Biochemist: A tryptophan sits in a target loop, just after a histidine and a proline and close to a helix. The target is NIF3, the NGG1p interacting factor from an Alphaproteobacteria bacterium, and the binder is a nanobody, numbered sequentially along its chain.

Target: MSKWLDSYRVTIFVPLDALEDFILTVSPHIPAFLGTYDHVCWWSENGIEQSRKVKDGVIKRVPCARFECSLPYDEKKVTAFIETAVKPAHPWEEPVIVIQETKNLSPA

Starting nanobody: QVQLVESGGGLVQVGGSLRLSCVVSGSIFEAAIAGWYRQAPGKRREMVADIFKNGFTVYAGSVKGRFTISRDNAKKTSYLQMNNVKPEDTGVYYCRLVYKKVYWGQGTQVTVSS

The predicted pose of the binder on its target:
């Protein structure tokens, strides 16, 4: 019987040329939360991230993956994941990281 | 310029112990993820252990309880203590450092003999 679990969904935009190294670095830190599997993450590689530095005036477009995982509903664990794994593994100084409160359906 | 220099590899008997060291030149060590990976012939390079800047560690299931990763930020060095080694631990061990990109050492051979 399935259970509804409180969770955090973490979304990170990752340049395609850094994607494989990023996945290899951060996925071991995704615990067995949704059942008996750890390393559970997913991504799509068909995105573009657009930005401009405020003072620079040049629009830049970077092919990016939308990388996602679910983590337990524990702000300290999510903060540690972001600060100790995601940020060091990410090539940008200011990566886009979105955290959402979610419910996951767990196989009992 | 970041350079990673491994040492401590060699021959070790089954059930024995070996300690690998990786000295990092450059200022990024304290902010980086330090790790050890290994590769047996004909296999993909696989994670053995990672240690994060806050001291958290992650181990491959096959080495948990036998290997210990540690770091000394003052010496810019990571260590892999290998205890109770098994034949499947044979391979080339690579120091790995991650900060904005991935840095690899040249690798050091570990051979477990009976």
């Amino acid at each position: 019987m399935s259970k509804w679990l409180d969770s955090y969904r973490v979304t990170i935009f990752v340049p395609l040329d850094a994607l494989e190294d990023f996945i290899l670095t951060v996925s071991p830190h995704i615990p067995a939360f949704l059942g008996t599997y750890d390393h559970v993450c997913w991504w799509s590689e068909n995105g573009i991230e657009q930005s401009r530095k405020v003072k620079d005036g040049v629009i830049k477009r970077v092919p990016c993956a939308r990388f996602e995982c679910s983590l337990p509903y524990d702000e300290k664990k999510v903060t540690a994941f972001i600060e100790t794994a995601v940020k060091p593994a990410h090539p940008w100084e200011e990566p886009v990281i979105v955290i959402q409160e979610t419910k996951n359906l767990s196989p009992a | 310029q970041v350079q990673l220099v491994e040492s401590g590899g060699g021959l070790v008997q089954v059930g024995g112990s070996l300690r690998l060291s990786c000295v990092v030149s450059g200022s990024i060590f304290e902010a980086a993820i330090a790790g050890w990976y290994r590769q047996a012939p004909g296999k993909r390079r696989e994670m053995v252990a990672d240690i994060f800047k806050n001291g958290f560690t992650v181990y491959a299931g096959s080495v948990k309880g036998r290997f210990t990763i540690s770091r000394d930020n003052a010496k810019k060095t990571s260590y892999l203590q290998m205890n109770n080694v098994k034949p499947e631990d044979t391979g080339v061990y690579y120091c790995r450092l991650v900060y904005k990109k991935v840095y690899w050492g040249q690798g050091t051979q570990v051979t477990v003999s009976s």

Structural biologist: Every structure here is modelled, and every effect on binding is a computed judgment of the interface, not a measurement. We compare each mutant with the reference, the best design so far, beginning with a nanobody that has no reliably predicted placement on the target.

Biochemist: What does Lys100→Met do in the nanobody's CDR3?

Structural biologist: It is computed to be unfavorable. Methionine keeps a long side chain and drops the charge, but neither version docks reliably, so contacts cannot explain the result.

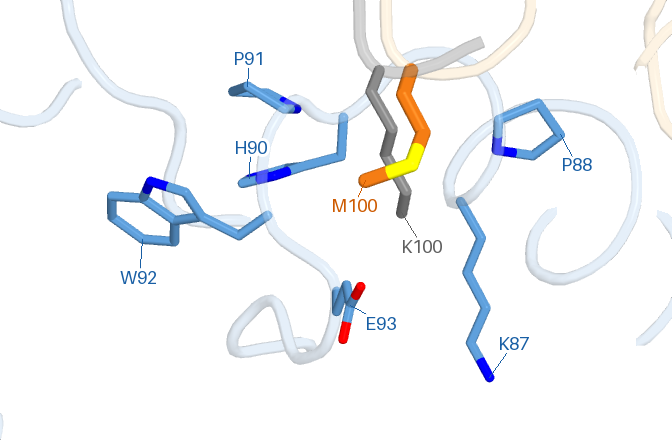
Lys100→Met near target Pro88, His90 and Trp92, with the old side chain gray, the new one orange and target residues blue. Each close-up shows one of several predicted models, with close polar atoms joined by dashes; the text goes by what most predictions agree on, which may be fewer bonds.

Biochemist: And Val102→Leu, in the same loop?

Structural biologist: It scores below the reference. The side chain grows by a carbon, and the placement remains too uncertain to interpret.

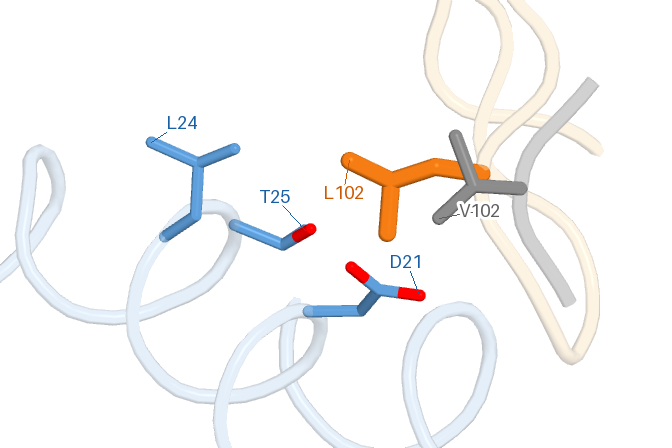
Val102→Leu beside target Asp21, Leu24 and Thr25.

Biochemist: What about Arg96→Ile, at the base of CDR3?

Structural biologist: That is predicted to strengthen binding greatly, and it becomes the reference. The nanobody now has a defined position, with Ile96 just grazing target Thr25. So light a contact hardly explains the gain; removing a long, charged side chain may let the surrounding surface settle against the target.

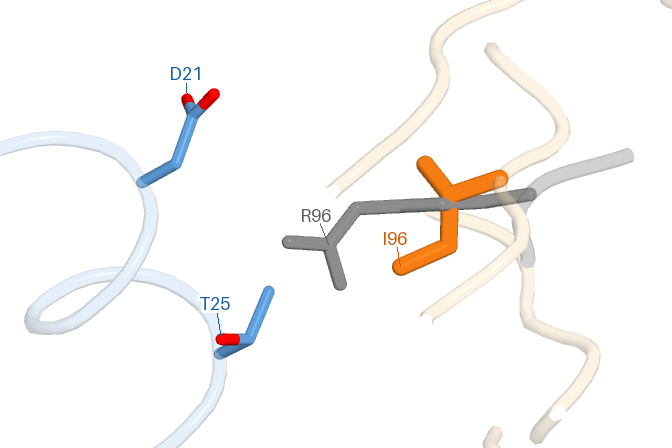
Arg96→Ile near target Asp21 and Thr25.

Biochemist: How does Lys53→Ser fare in CDR2?

Structural biologist: The prediction is essentially unchanged, so lysine stays. Neither side chain makes a lasting contact with the target in this design.

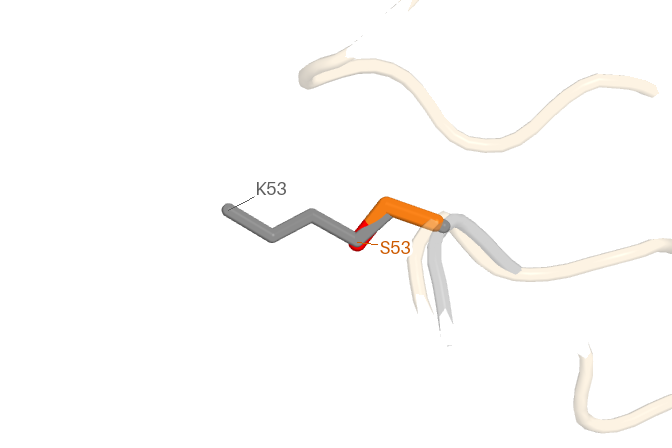
Lys53→Ser, with no target residue close enough to show.

Biochemist: And its neighbor, Phe52→Leu?

Structural biologist: It comes out ahead in the prediction and is carried forward. Phenylalanine rests against target His29 and Thr84; leucine keeps both and adds Ala85, suggesting that a branched chain fits here better than a flat ring.

Elsewhere, binder Ile33 gains Ala85, and binder Lys53 meets Thr84 and hydrogen-bonds to the target's Glu83 backbone. In exchange, binder Tyr37 loses the target's Leu24 backbone and Thr25, and binder Val98 leaves target Pro88.

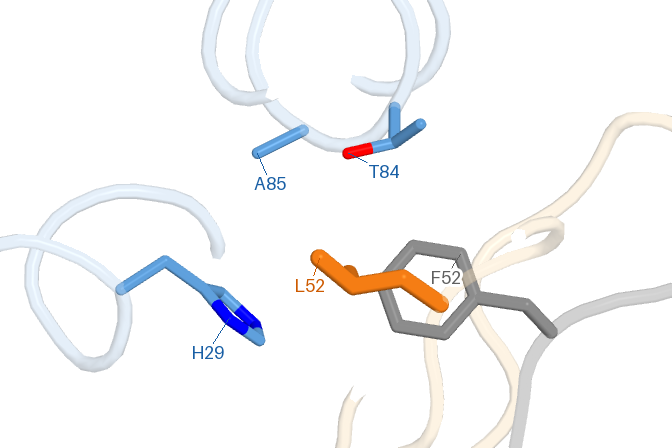
Phe52→Leu with target His29, Thr84 and Ala85.

Biochemist: What happens with Lys100→Ala?

Structural biologist: It is predicted to impair binding severely. The lysine lies against target Pro91 and hydrogen-bonds to the backbone of His90 and Trp92. Alanine keeps only the main-chain hydrogen bond to Pro88. Lysine's length and amino group probably anchor CDR3 to this target loop.

The interface also shifts: binder Tyr37 and Val98 regain their earlier contacts, while Ile33 loses Ala85, Leu52 loses His29 and Lys53 loses its bond to Glu83.

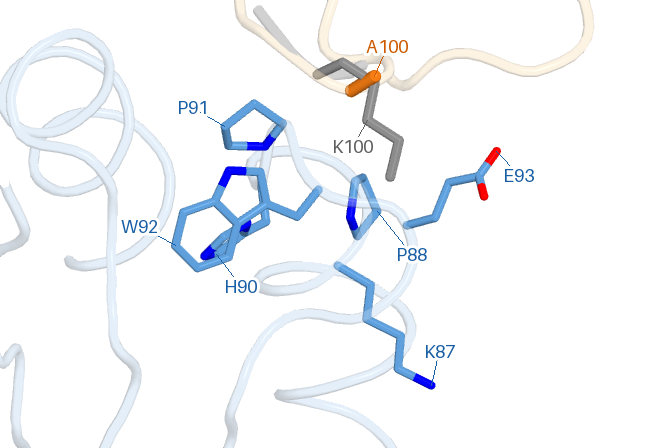
Lys100→Ala beside target Pro88, His90, Pro91 and Trp92.

Biochemist: What about Val58→Pro in CDR2?

Structural biologist: It scores level with the reference, and valine stays. Valine sits against target Pro28 and His29, whereas proline only brushes His29. Binder Tyr37 and Val98 again recover their contacts as Ile33 and Lys53 lose theirs, so that exchange need not carry a penalty.

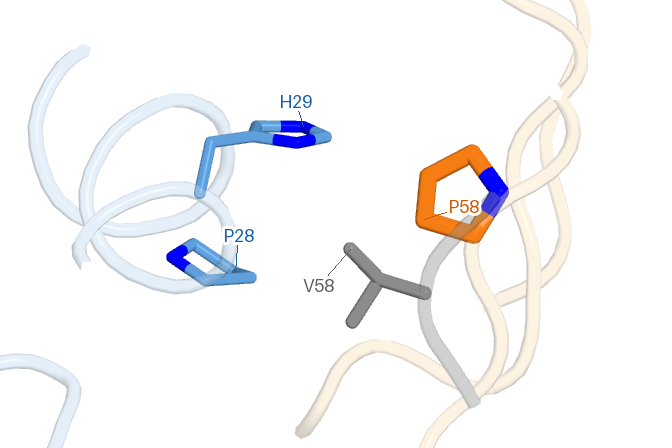
Val58→Pro with target Pro28 and His29.

Biochemist: And Tyr99→Val in CDR3?

Structural biologist: That is predicted to weaken binding. Both residues merely skim target Pro88, so direct contact does not explain it. Much the same shift appears elsewhere, with binder Val102 also meeting target Thr25. Perhaps the tyrosine supports the shape of CDR3.

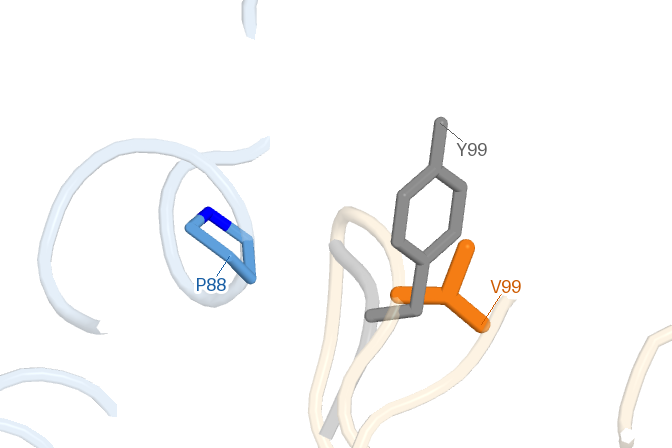
Tyr99→Val near target Pro88.

Biochemist: How does Val58→Leu compare?

Structural biologist: It comes out behind in the prediction. Leucine keeps target His29 but loses Pro28, and binder Leu52 loses His29. Proline also gives up Pro28 without penalty, so the extra bulk is the likelier problem.

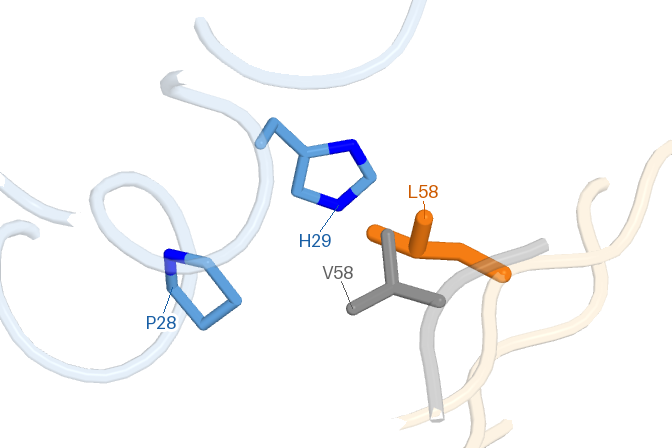
Val58→Leu with target Pro28 and His29.

Biochemist: What does Leu52→Arg do?

Structural biologist: It is computed to be strongly unfavorable. Arginine hydrogen-bonds to target His29 and Thr84 and still lies against both, but loses Ala85. Binder Lys53 and Lys100 lose their bonds to the Glu83 and Trp92 backbones, respectively. The new hydrogen bonds apparently cannot repay the cost of fitting a long, charged group into a spot that suits leucine.

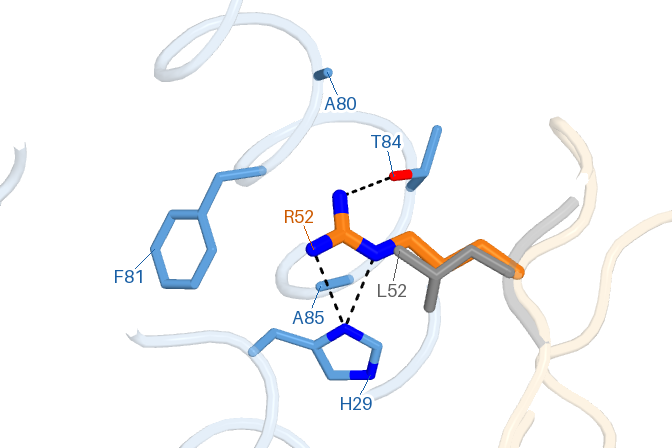
Leu52→Arg among target His29, Ala80, Phe81, Thr84 and Ala85.

Biochemist: And Lys100→Asn?

Structural biologist: It scores below the reference. Like alanine, asparagine retains the main-chain bond to target Pro88 but loses His90, Pro91 and Trp92. It can donate hydrogen bonds, but is uncharged and probably too short to reach.

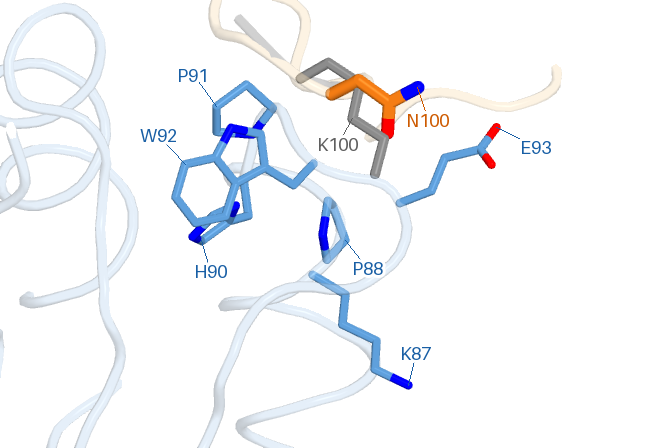
Lys100→Asn beside target Pro88, His90, Pro91 and Trp92.

Biochemist: What about Tyr99→Met?

Structural biologist: The edit is computed to be unfavorable. Methionine makes the same glancing contact with target Pro88, and the shift toward binder Tyr37 and Val98 recurs. The cause is unclear, but a long hydrophobic chain does not substitute for the ring.

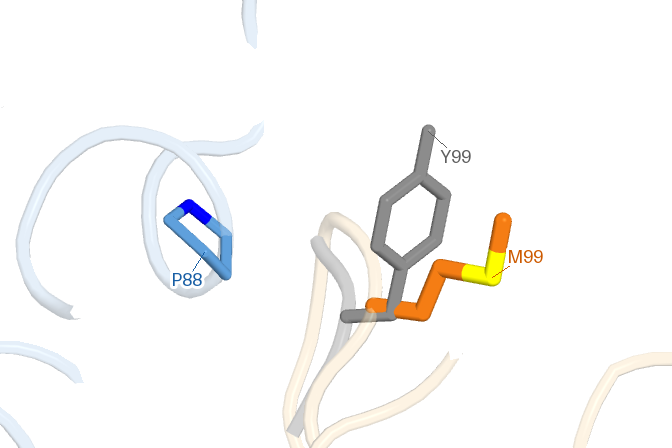
Tyr99→Met near target Pro88.

Biochemist: How does Asn54→Asp fare in CDR2?

Structural biologist: It is predicted to impair binding. Asparagine rests on target Thr84, while aspartate holds no lasting contact. Their shapes are nearly identical, which points to the negative charge, possibly repelled by target Glu83.

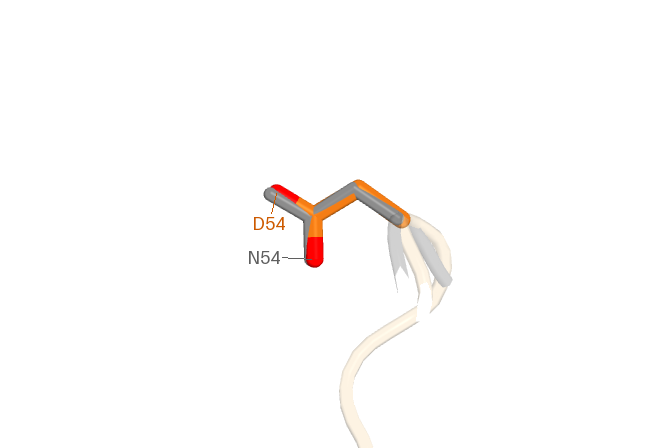
Asn54→Asp, with the old binder laid onto the new pose and no target residue close enough to show.

Biochemist: And Leu52→Ser?

Structural biologist: It comes out behind in the prediction. Serine gives up target His29, Thr84 and Ala85, and binder Lys53 also leaves Glu83 and Thr84. A small polar side chain probably leaves the space unfilled.

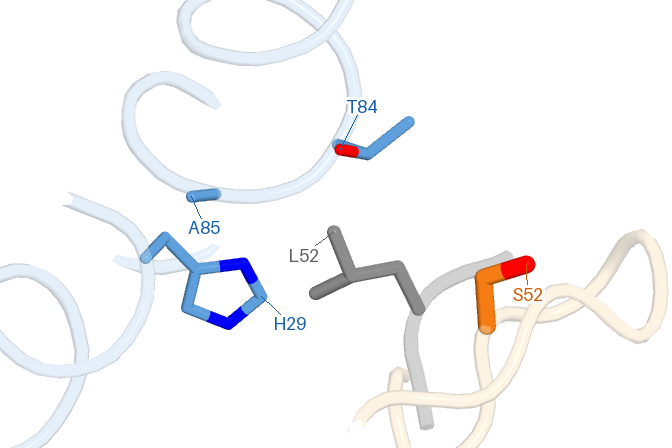
Leu52→Ser with target His29, Thr84 and Ala85.

Biochemist: What happens with Tyr99→Lys?

Structural biologist: It is predicted to weaken binding. Lysine also just grazes target Pro88, with the same shift elsewhere as for methionine. Branched, flexible and charged replacements all fall short, which suggests that the tyrosine matters indirectly.

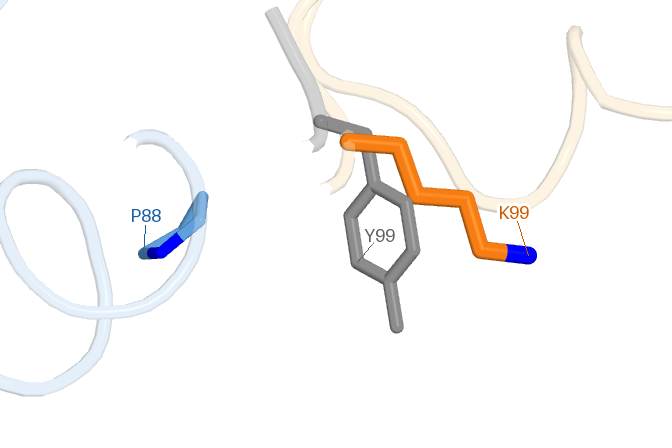
Tyr99→Lys near target Pro88.

Biochemist: What about Val58→Ala?

Structural biologist: It is predicted to improve binding and becomes the reference. Alanine keeps target Pro28 and releases His29, which binder Asp50 now nestles against. Binder Lys53 loses its bond to Glu83, so that bond looks dispensable. Trimming position 58 may make room around His29, consistent with the penalty for leucine.

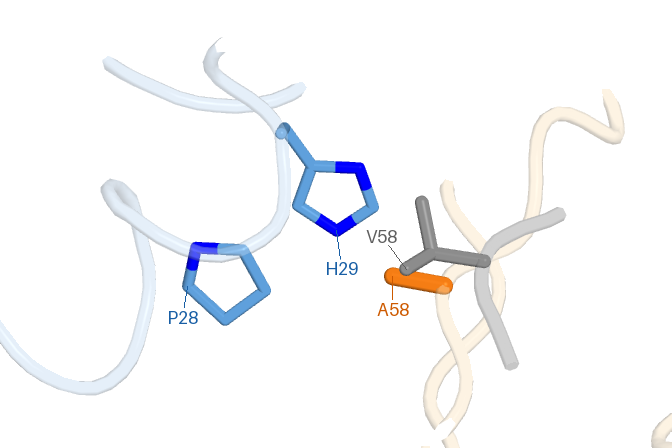
Val58→Ala with target Pro28 and His29.

Biochemist: And Ala31→Val in CDR1?

Structural biologist: The prediction hardly moves, so alanine stays. Either residue makes only marginal contact with target Pro88. Binder Tyr99 settles against that proline, without a clear benefit.

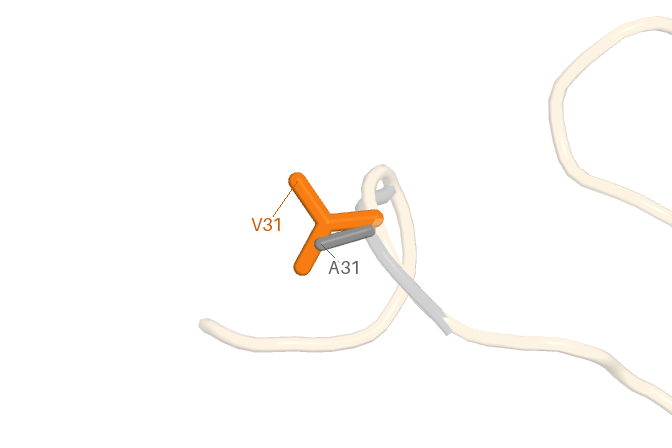
Ala31→Val, with no target residue close enough to show.

Biochemist: What does Asp50→Leu do in CDR2?

Structural biologist: It scores below the reference. Aspartate both touches and hydrogen-bonds to target His29; leucine leaves His29 for Thr25 and Pro28. The new packing seems a poor trade for a polar partner to the histidine ring.

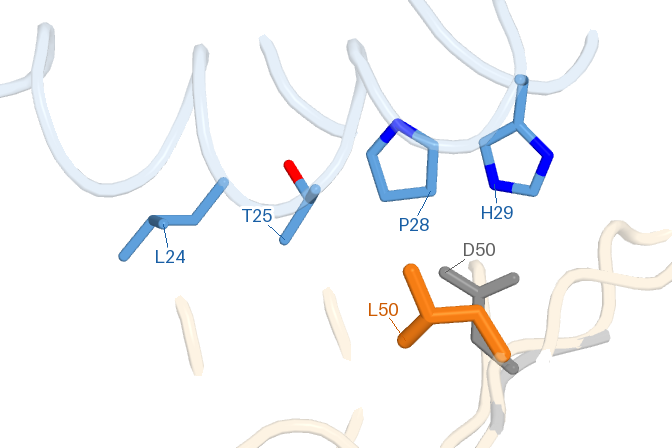
Asp50→Leu among target Leu24, Thr25, Pro28 and His29.

Biochemist: And Tyr99→Lys, now with Ala58 in place?

Structural biologist: It is again computed to be unfavorable. The faint contact with target Pro88 persists and no other contacts change, so the penalty does not appear to require the shift seen earlier. The contacts leave it unexplained.

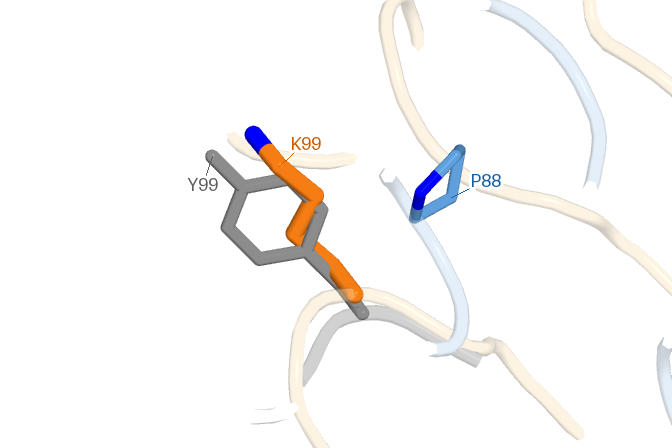
Tyr99→Lys in the Ala58 design, near target Pro88.

Biochemist: Which design is best overall?

Structural biologist: The one carrying Arg96→Ile, Phe52→Leu and Val58→Ala. It scores far above the start, and its interface is predicted with confidence.

Final nanobody: QVQLVESGGGLVQVGGSLRLSCVVSGSIFEAAIAGWYRQAPGKRREMVADILKNGFTAYAGSVKGRFTISRDNAKKTSYLQMNNVKPEDTGVYYCILVYKKVYWGQGTQVTVSS

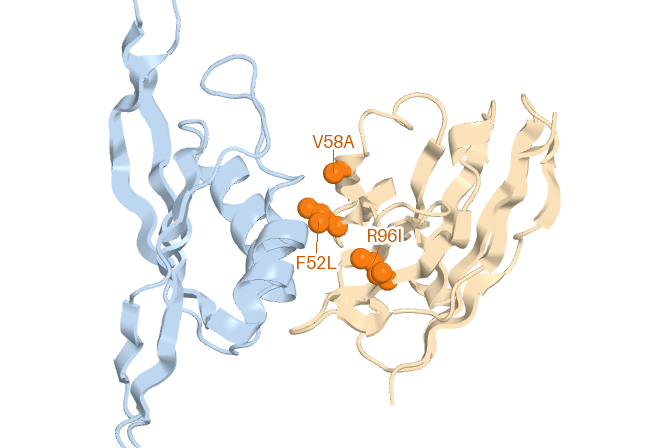
The final complex, with the target pale blue, the binder pale orange and side chains that differ from the start as orange spheres.

Biochemist: So what does this target want from a binder?

Structural biologist: The predictions favor lysine at binder position 100, lying along target Pro91 and hydrogen-bonding to the backbone of Lys87, His90 and Trp92, with its own main chain bonded to Pro88. Around target His29, they favor aspartate at 50 as a hydrogen-bond partner, leucine at 52 bridging to Thr84 and Ala85, and a small alanine at 58 against Pro28. They also prefer neutral asparagine at 54, isoleucine at 96 and tyrosine at 99, although the last two scarcely touch the target.

Supporting contacts come from binder Ile33 on Ala85 and Pro88, Met47 on Pro28, Lys53 on Thr84, Val98 on Thr25 and Ala89, and Val102 on Asp21.

The predictions argue against arginine at 52 or 96, serine at 52, leucine at 50 or 58, a negative charge at 54, and replacing Tyr99 or shortening Lys100.